The target is a bacterial DUF5615 domain-containing protein, or possibly one domain of it, with the sequence: MTVLLDENIPRKLKWRLIERGIEVVTVPEREWAGVKNGELLRRAEDEFDVLLTMDQGIEHQRNIASQALGIVIVVAPNNEYETLLPLVPEMEVALRQVKTGTVVFVVA

The starting binder is a nanobody (VHH), numbered sequentially along its chain and not by an antibody scheme: QVQLQESGGGLVQAGGSLRLSCAVSGITVSSASFYWYRQAPGKQRELVAIILRSGRKFYADSAKGRFTISRDNTKNTVYLQMDNLKPEDTAVYYCNAQIRVAEYWGQGTQVTVSS

Predicted starting complex, target first:
């Protein structure tokens, strides 16, 4: 399973996911920084299994159900590393359980 | 101690080929993900290619169809095969390893493509 980590999640969190056996590439590492949601989803489904993001606007994109991509949305007060770190176990569960064409939420 | 040593750079005419090597010590190549980056003078370092632990590969748009990342577990080495080289490919090429909570960089190898 290969996860695309959206740019609104701090890069430091990548290492916590990798140590749990989840392969991760970040949006900036892929040189997709600033790509809008519709285009991001089109690119991601060709190369990745899951998108991990904090952008709740992704839920409202049309045709999610037809995409070869699972989506995990993290809902938290802010995107600081220290705020997100306690959620890593729940992120791992969600990333491993999310089905193609569905959205799963991880809520602080 | 993880160490990365790039080699195989040099001067080549446009349309030519080079194979870069990243010799790895301190870890096995199958235990990490590897990235090739390049940096031309006065420009920001940019992605060229990725090979994940699983063997899954990704390429920057500038590299697709011309470059191939690979690894050889027997030689503990990561490669970048660069075909149909262009003057725009002139840069220092860096190997980067990502394993667990750390990343490591090589010193880089110069690729110069003459027109």
């Amino acid at each position: 399973m290969t996860v695309l980590l959206d740019e609104n999640i701090p890069r430091k969190l990548k290492w916590r996911l990798i140590e749990r056996g989840i392969e991760v590439v970040t949006v900036p590492e892929r040189e997709w920084a600033g790509v809008k949601n519709g285009e991001l989803l089109r690119r991601a489904e060709d190369e990745f299994d899951v998108l991990l993001t904090m952008d709740q606007g992704i839920e409202h994109q049309r045709n999610i159900a037809s995409q070869a991509l699972g989506i995990v949305i993290v809902v938290a007060p802010n995107n600081e590393y220290e705020t997100l770190l306690p959620l890593v176990p729940e992120m791992e569960v969600a990333l491993r359980q999310v089905k193609t064409g569905t959205v799963v939420f991880v809520v602080a | 101690q993880v160490q990365l040593q790039e080699s195989g750079g040099g001067l080549v005419q446009a349309g030519g080929s080079l194979r870069l090597s990243c010799a790895v010590s301190g870890i096995t190549v199958s235990s990490a993900s590897f990235y090739w980056y390049r940096q031309a003078p006065g420009k920001q370092r940019e992605l060229v290619a990725i090979i994940l632990r699983s063997g899954r590969k990704f390429y920057a748009d500038s590299a697709k169809g011309r470059f191939t990342i690979s690894r050889d577990n027997t030689k503990n080495t990561v490669y970048l095969q660069m075909d149909n080289l262009k003057p725009e490919d002139t840069a220092v090429y860096y190997c980067n390893a990502q394993i667990r909570v750390a990343e490591y960089w090589g010193q880089g190898t110069q690729v110069t493509v003459s027109s």

The site on the target combines helical residues (Lys14, Trp15, Ile18, Glu19, Glu29, Arg30, Glu47), strand residues (Thr2, Glu23, Val24, Val25) and loop residues (Glu31, Phe48). All structures and outcomes described here are computed, and none has been measured. Each variant is compared with the baseline, the best design up to that point. Mutated positions belong to the binder, and their contact partners to the target.

The first variant is Glu103→Tyr in CDR3, where the glutamate forms a salt bridge with the target's Arg11 and packs against Trp15. Carrying this mutation, the nanobody is predicted to be a much weaker binder than the baseline. No reliable bound structure emerges. A ring might suit the tryptophan, but it cannot replace the negative charge facing the arginine.

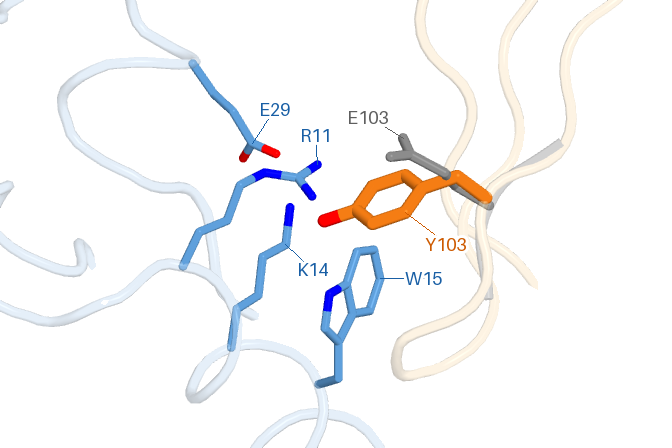
Glu103→Tyr laid onto the earlier pose near Arg11, Lys14, Trp15 and Glu29, with the old side chain gray, the new one orange and target residues blue. Only one of the repeated predictions is pictured each time, with dashes for its possible hydrogen bonds; some don't hold up in repeat predictions, and the text doesn't count them.

Phe58→Ala alters a CDR2 residue that rests against the target's Glu47 and Phe48. Grafting it onto the baseline greatly loosens the modelled grip, and the binder's position becomes uncertain. A methyl group is presumably too small to cover the surface that the ring occupied.

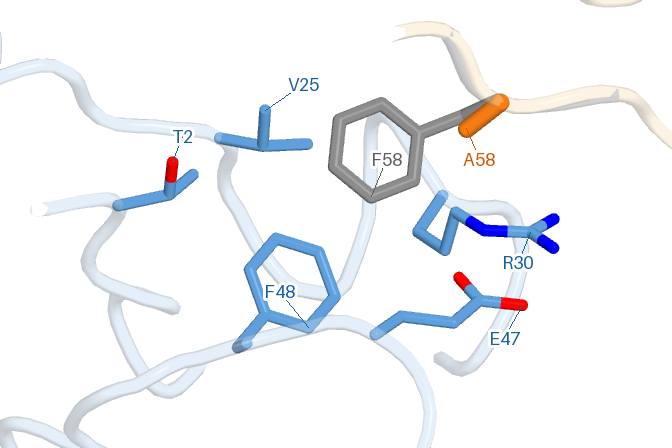
Phe58→Ala laid onto the earlier pose, with target residues Thr2, Val25, Arg30, Glu47 and Phe48.

Glu103→Arg reverses the charge of the residue that pairs with Arg11 and lies on Trp15. In the model, this renders the binder far less sticky toward the target, with no dependable placement. An attraction to Arg11 has probably become a repulsion.

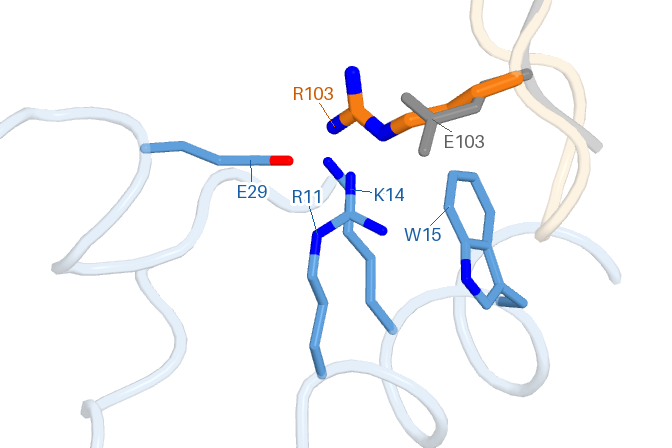
Glu103→Arg laid onto the earlier pose, with target residues Arg11, Lys14, Trp15 and Glu29.

Glu103→Gln puts a neutral amide of nearly the same shape in place of the acid beside Arg11 and Trp15. According to the prediction, it makes the binder much worse at holding the target. The complex is again unresolved, and so small a change in shape points to charge as the important property.

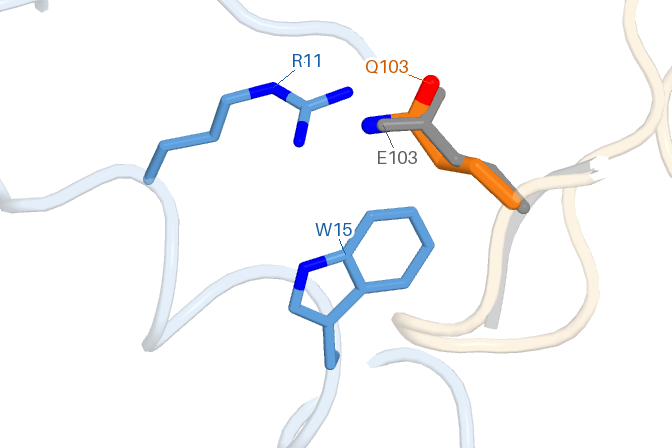
Glu103→Gln laid onto the earlier pose, with target residues Arg11 and Trp15.

Gln98→Tyr changes a CDR3 residue that hydrogen-bonds to the target's Lys14 and Glu29 and packs on Trp15. As a result of the mutation, predicted affinity decreases. The new contacts cannot be read with confidence, but a rigid ring may be unable to place its hydroxyl where the flexible glutamine placed its amide.

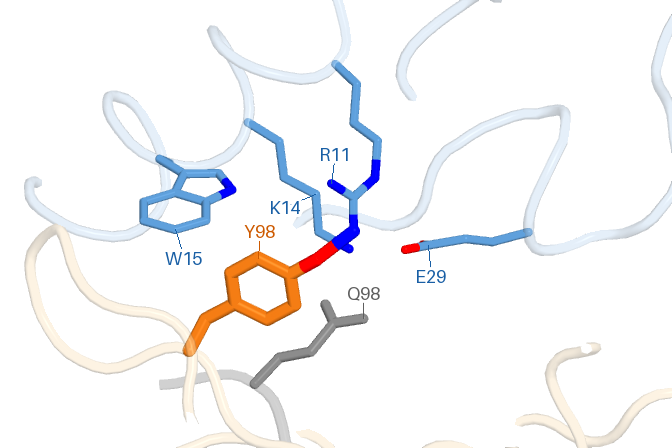
Gln98→Tyr, with target residues Arg11, Lys14, Trp15 and Glu29.

Phe58→His sets a smaller, more polar ring in the position that contacts Glu47 and Phe48. With this mutation, the binder is expected to bind the target far less avidly, and it finds no convincing orientation. Taken with the alanine variant, this suggests that the position needs a large nonpolar surface and that aromaticity alone is insufficient.

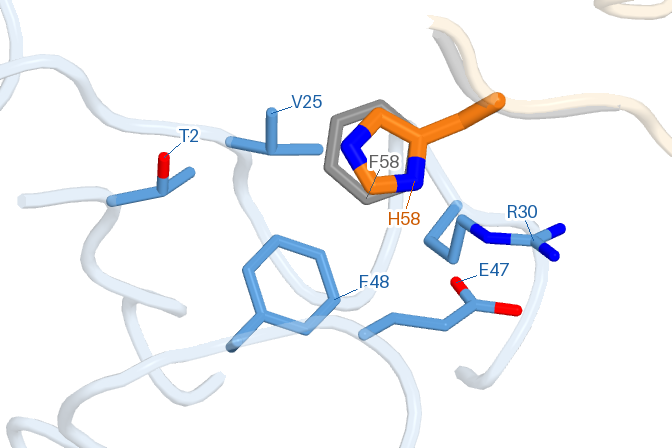
Phe58→His laid onto the earlier pose, with target residues Thr2, Val25, Arg30, Glu47 and Phe48.

Gln98→Asn shortens by one carbon the side chain that reaches Lys14, Glu29 and Trp15. Carrying it, the nanobody is probably a weaker binder than the baseline, by the model's estimate. Asn98 still packs on Trp15, and the binder's Phe58 gains contact with Val25, but the hydrogen bonds to Lys14 and Glu29 disappear. The amide seems to need the full reach of glutamine.

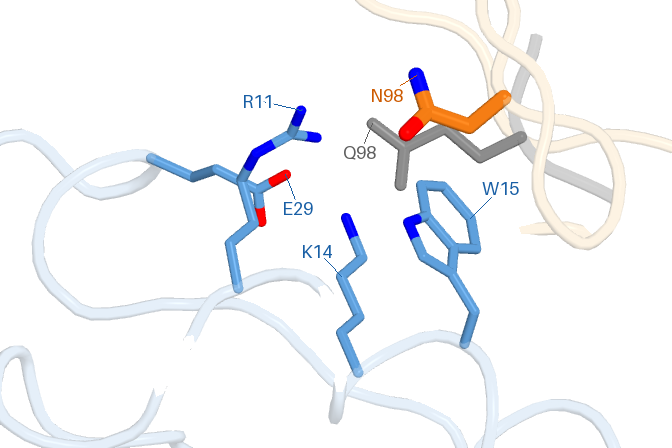
Gln98→Asn, with target residues Arg11, Lys14, Trp15 and Glu29.

Leu52→Gln changes a CDR2 residue that lies across the target's strand residues Thr2, Glu23 and Val25. Introducing it into the baseline sharply loosens the predicted grip. No trustworthy complex is obtained; a polar amide is plausibly a poor substitute for a branched hydrocarbon against Val25.

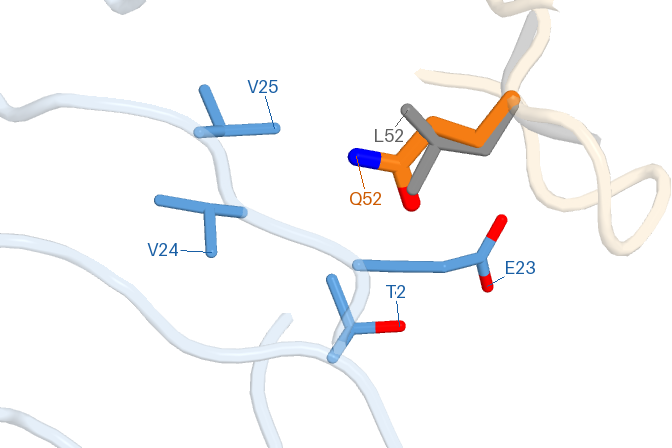
Leu52→Gln laid onto the earlier pose, with target residues Thr2, Glu23, Val24 and Val25.

Ile99→Asp introduces an acid at a CDR3 position that has no consistent contact with the target. In the model, it renders the binder stickier toward the target, and this variant becomes the baseline. Asp99 only grazes Trp15 and Ile18. Beside it, the binder's Arg100 comes to pack on Glu19, while Val101 leaves Trp15. The aspartate's own contacts do not explain the gain, which may come from a rearrangement of the loop.

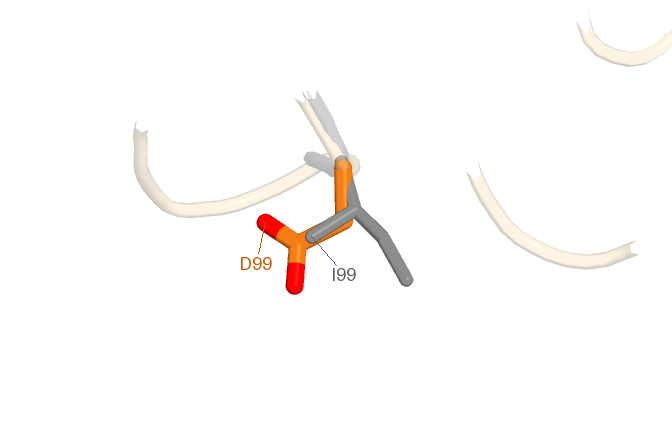
Ile99→Asp, with no target residue close enough to be drawn.

Leu52→Arg, made with Asp99 in place, replaces the leucine that now packs on Glu23 and Val25. According to the prediction, the binder becomes far worse at holding the target and has no well-defined binding mode. Although arginine could in principle pair with Glu23, both polar replacements fare badly, which suggests that nonpolar packing matters more here.

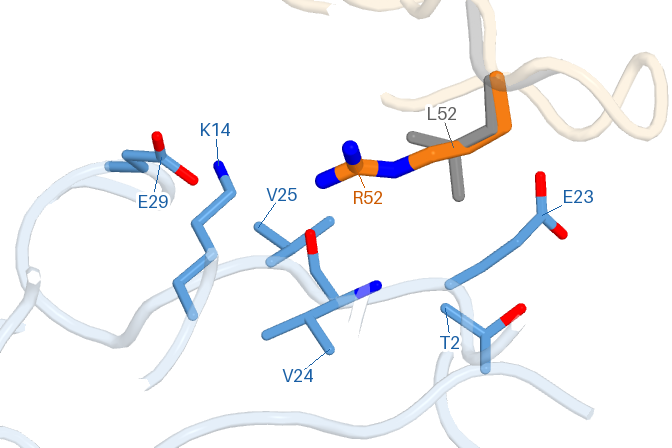
Leu52→Arg laid onto the earlier pose, with target residues Thr2, Lys14, Glu23, Val24, Val25 and Glu29.

Glu103→Gln is next made on the Asp99 baseline, where the glutamate still engages Arg11 and Trp15. As a result, computed affinity decreases steeply. This time the contacts can be read: Gln103 stays on Trp15, but the salt bridge is gone. The binder's Tyr35 also loses Glu29, while its Ile50 and Phe58 move onto Val25. Packing on the tryptophan apparently cannot make up for the missing charge.

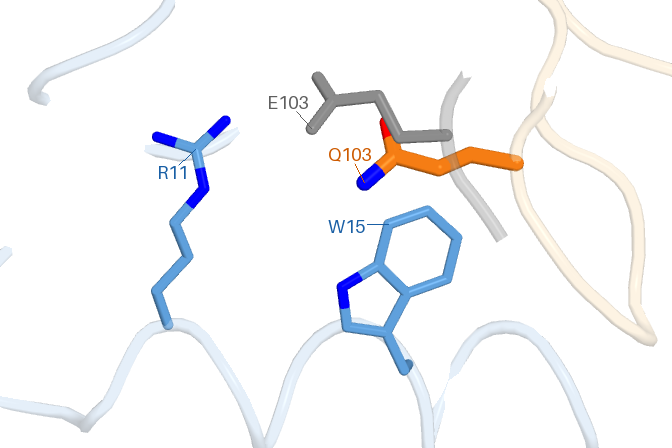
Glu103→Gln, with target residues Arg11 and Trp15.

Ser54→Lys changes a CDR2 residue that hydrogen-bonds to the target's Glu23 through both its backbone and its hydroxyl. With this mutation, the binder is predicted to bind much less avidly. Lys54 keeps the backbone bond and packs on Glu23, but forms no salt bridge. The hydroxyl's bond is lost, as is the one from the backbone of the binder's Arg53. Glu23 seems better served by short, closely placed donors than by a long cation.

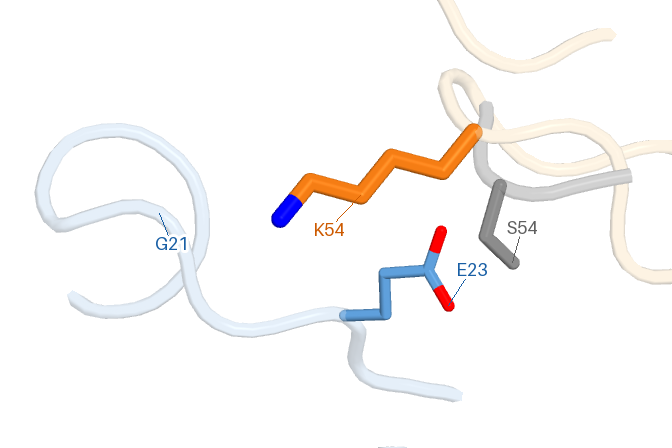
Ser54→Lys, with target residues Gly21 and Glu23.

Tyr35→Asn alters a CDR1 residue that hydrogen-bonds to the target's Lys14 and Glu29 and also packs on the latter. Carrying it, the nanobody is expected to be a far weaker binder than the baseline. Asn35 makes no lasting contact, probably because it is too short. The framework shifts as well: the binder's Leu47 trades Glu31 for Glu29, and the backbone of its Asp61 bonds to Glu31 instead. Phe58 gains Val25, but these contacts evidently do not compensate.

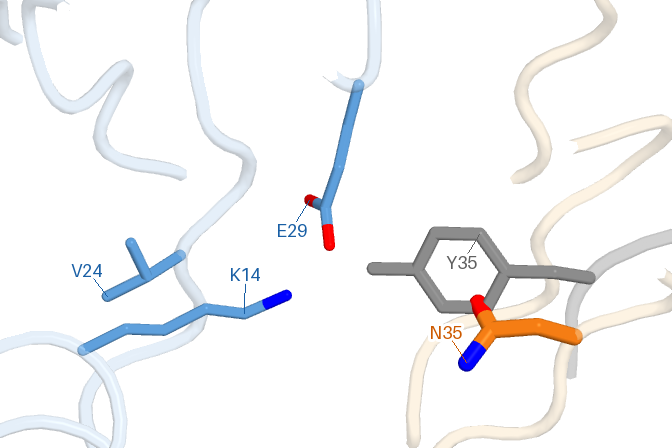
Tyr35→Asn, with target residues Lys14, Val24 and Glu29.

Arg56→Tyr replaces a CDR2 residue that packs on the target's Thr2, hydrogen-bonds to it and to the backbone of Glu47, and forms a salt bridge with Asp49. Grafting it onto the baseline severely loosens the computed grip, leaving the binder's placement in doubt. Tyrosine likely cannot match the flexible reach and multiple donors of arginine on this acidic edge.

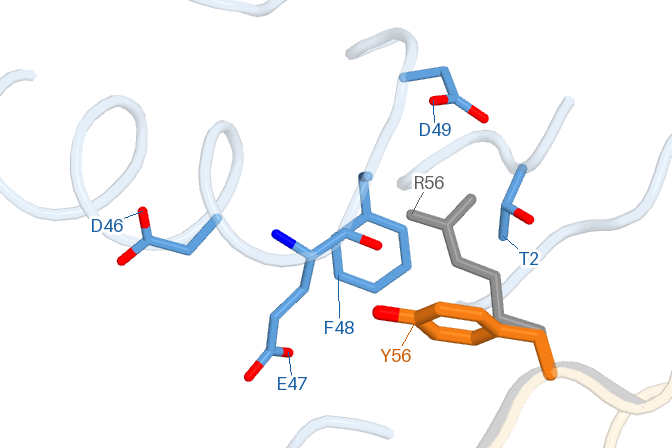
Arg56→Tyr laid onto the earlier pose, with target residues Thr2, Asp46, Glu47, Phe48 and Asp49.

Gln98→Gly removes the side chain that, in this baseline, hydrogen-bonds to Lys14 and packs on Trp15. The prediction is a binder far less sticky toward the target, with no settled arrangement of the complex. The penalty exceeds those seen earlier for asparagine and tyrosine, perhaps because glycine offers neither packing nor a polar tip and also makes the loop more flexible.

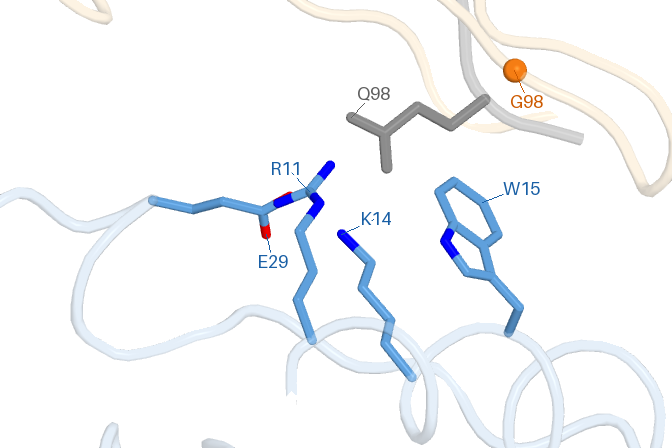
Gln98→Gly laid onto the earlier pose, with target residues Arg11, Lys14, Trp15 and Glu29.

Ser33→Tyr enlarges a CDR1 residue that makes no persistent contact with the target. According to the prediction, it makes the binder much better at holding the target, and the variant becomes the baseline. Tyr33 packs against Lys14, Trp15, Ile18 and Glu23, and hydrogen-bonds to Glu23 and the backbone of Val24. The ring appears to fill unused space between helix and strand while its hydroxyl finds polar partners. Elsewhere, the binder's Ser54 gains packing on Glu23, Phe58 reaches Val25, and Gln98 bonds to Trp15. Its framework Glu46 no longer sits near the like-charged Glu31, although Arg56 gives up its packing on Thr2 and its salt bridge with Asp49.

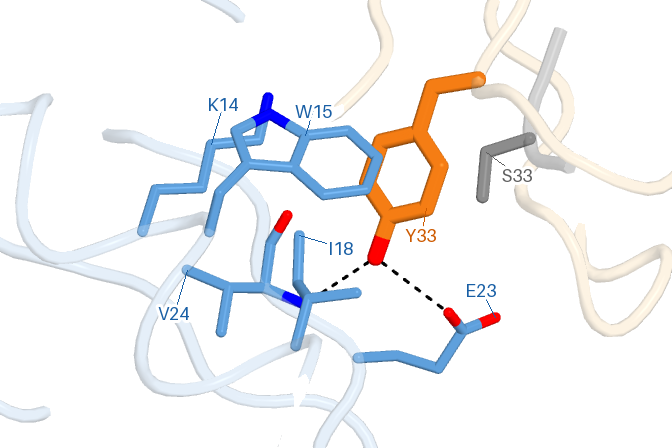
Ser33→Tyr, with target residues Lys14, Trp15, Ile18, Glu23 and Val24.

Arg53→Asn, made with both Tyr33 and Asp99 present, changes a CDR2 residue that now hydrogen-bonds to the backbone of the target's Ile18. As a result, modelled affinity decreases. Asn53 merely brushes Glu23, while Tyr33 loses its hold on that glutamate and Ser54 no longer packs on it. The long arginine may both reach the helix and help keep its neighbours in position.

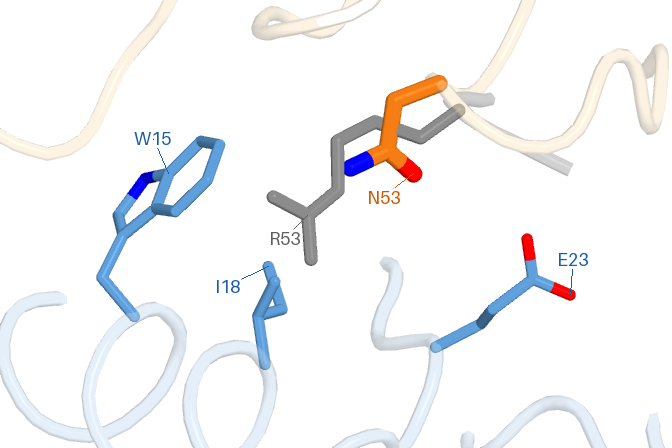
Arg53→Asn, with target residues Trp15, Ile18 and Glu23.

The best design overall carries Ile99→Asp and Ser33→Tyr. It is predicted to bind far better than the starting nanobody, with a confidently modelled interface, and its sequence is: QVQLQESGGGLVQAGGSLRLSCAVSGITVSSAYFYWYRQAPGKQRELVAIILRSGRKFYADSAKGRFTISRDNTKNTVYLQMDNLKPEDTAVYYCNAQDRVAEYWGQGTQVTVSS

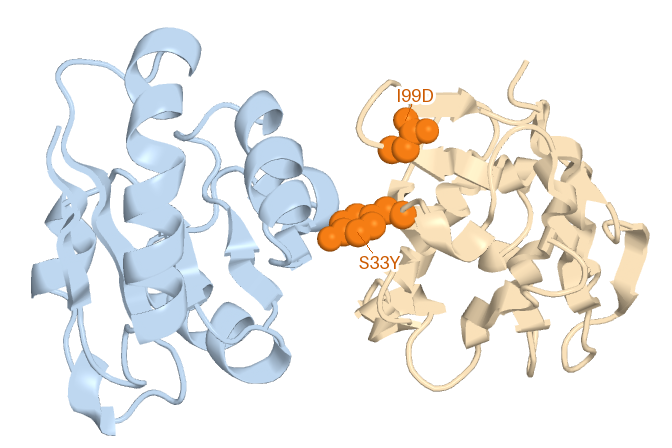
The whole final complex, with the target pale blue, the binder pale orange and the side chains that differ from the start as orange spheres.

Against this target, the predictions favor side chains that combine packing with well-placed hydrogen bonds. The binder's position 33 benefits from a tyrosine spanning the target's helix and strand, while Tyr35 and Gln98 provide polar tips long enough to reach Lys14 and Glu29. In CDR2, the preference is for nonpolar bulk at Leu52 and Phe58, over Val25 and Phe48, a small hydroxyl at Ser54 beside Glu23, and long donors at Arg53 and Arg56 to reach the target's backbone. In CDR3, aspartate is favored over isoleucine at 99, probably indirectly, and the neighbouring Arg100 ends up in a salt bridge with Glu19. Glutamate at 103 outperforms every replacement tried, although its pairing with Arg11 is not among the final design's steady contacts. The changes to avoid are neutralizing or reversing that charge, shortening the long hydrogen-bonding residues or exchanging them for rings, shrinking Phe58, making the nonpolar positions polar, and adding a cation merely because a target acid lies nearby.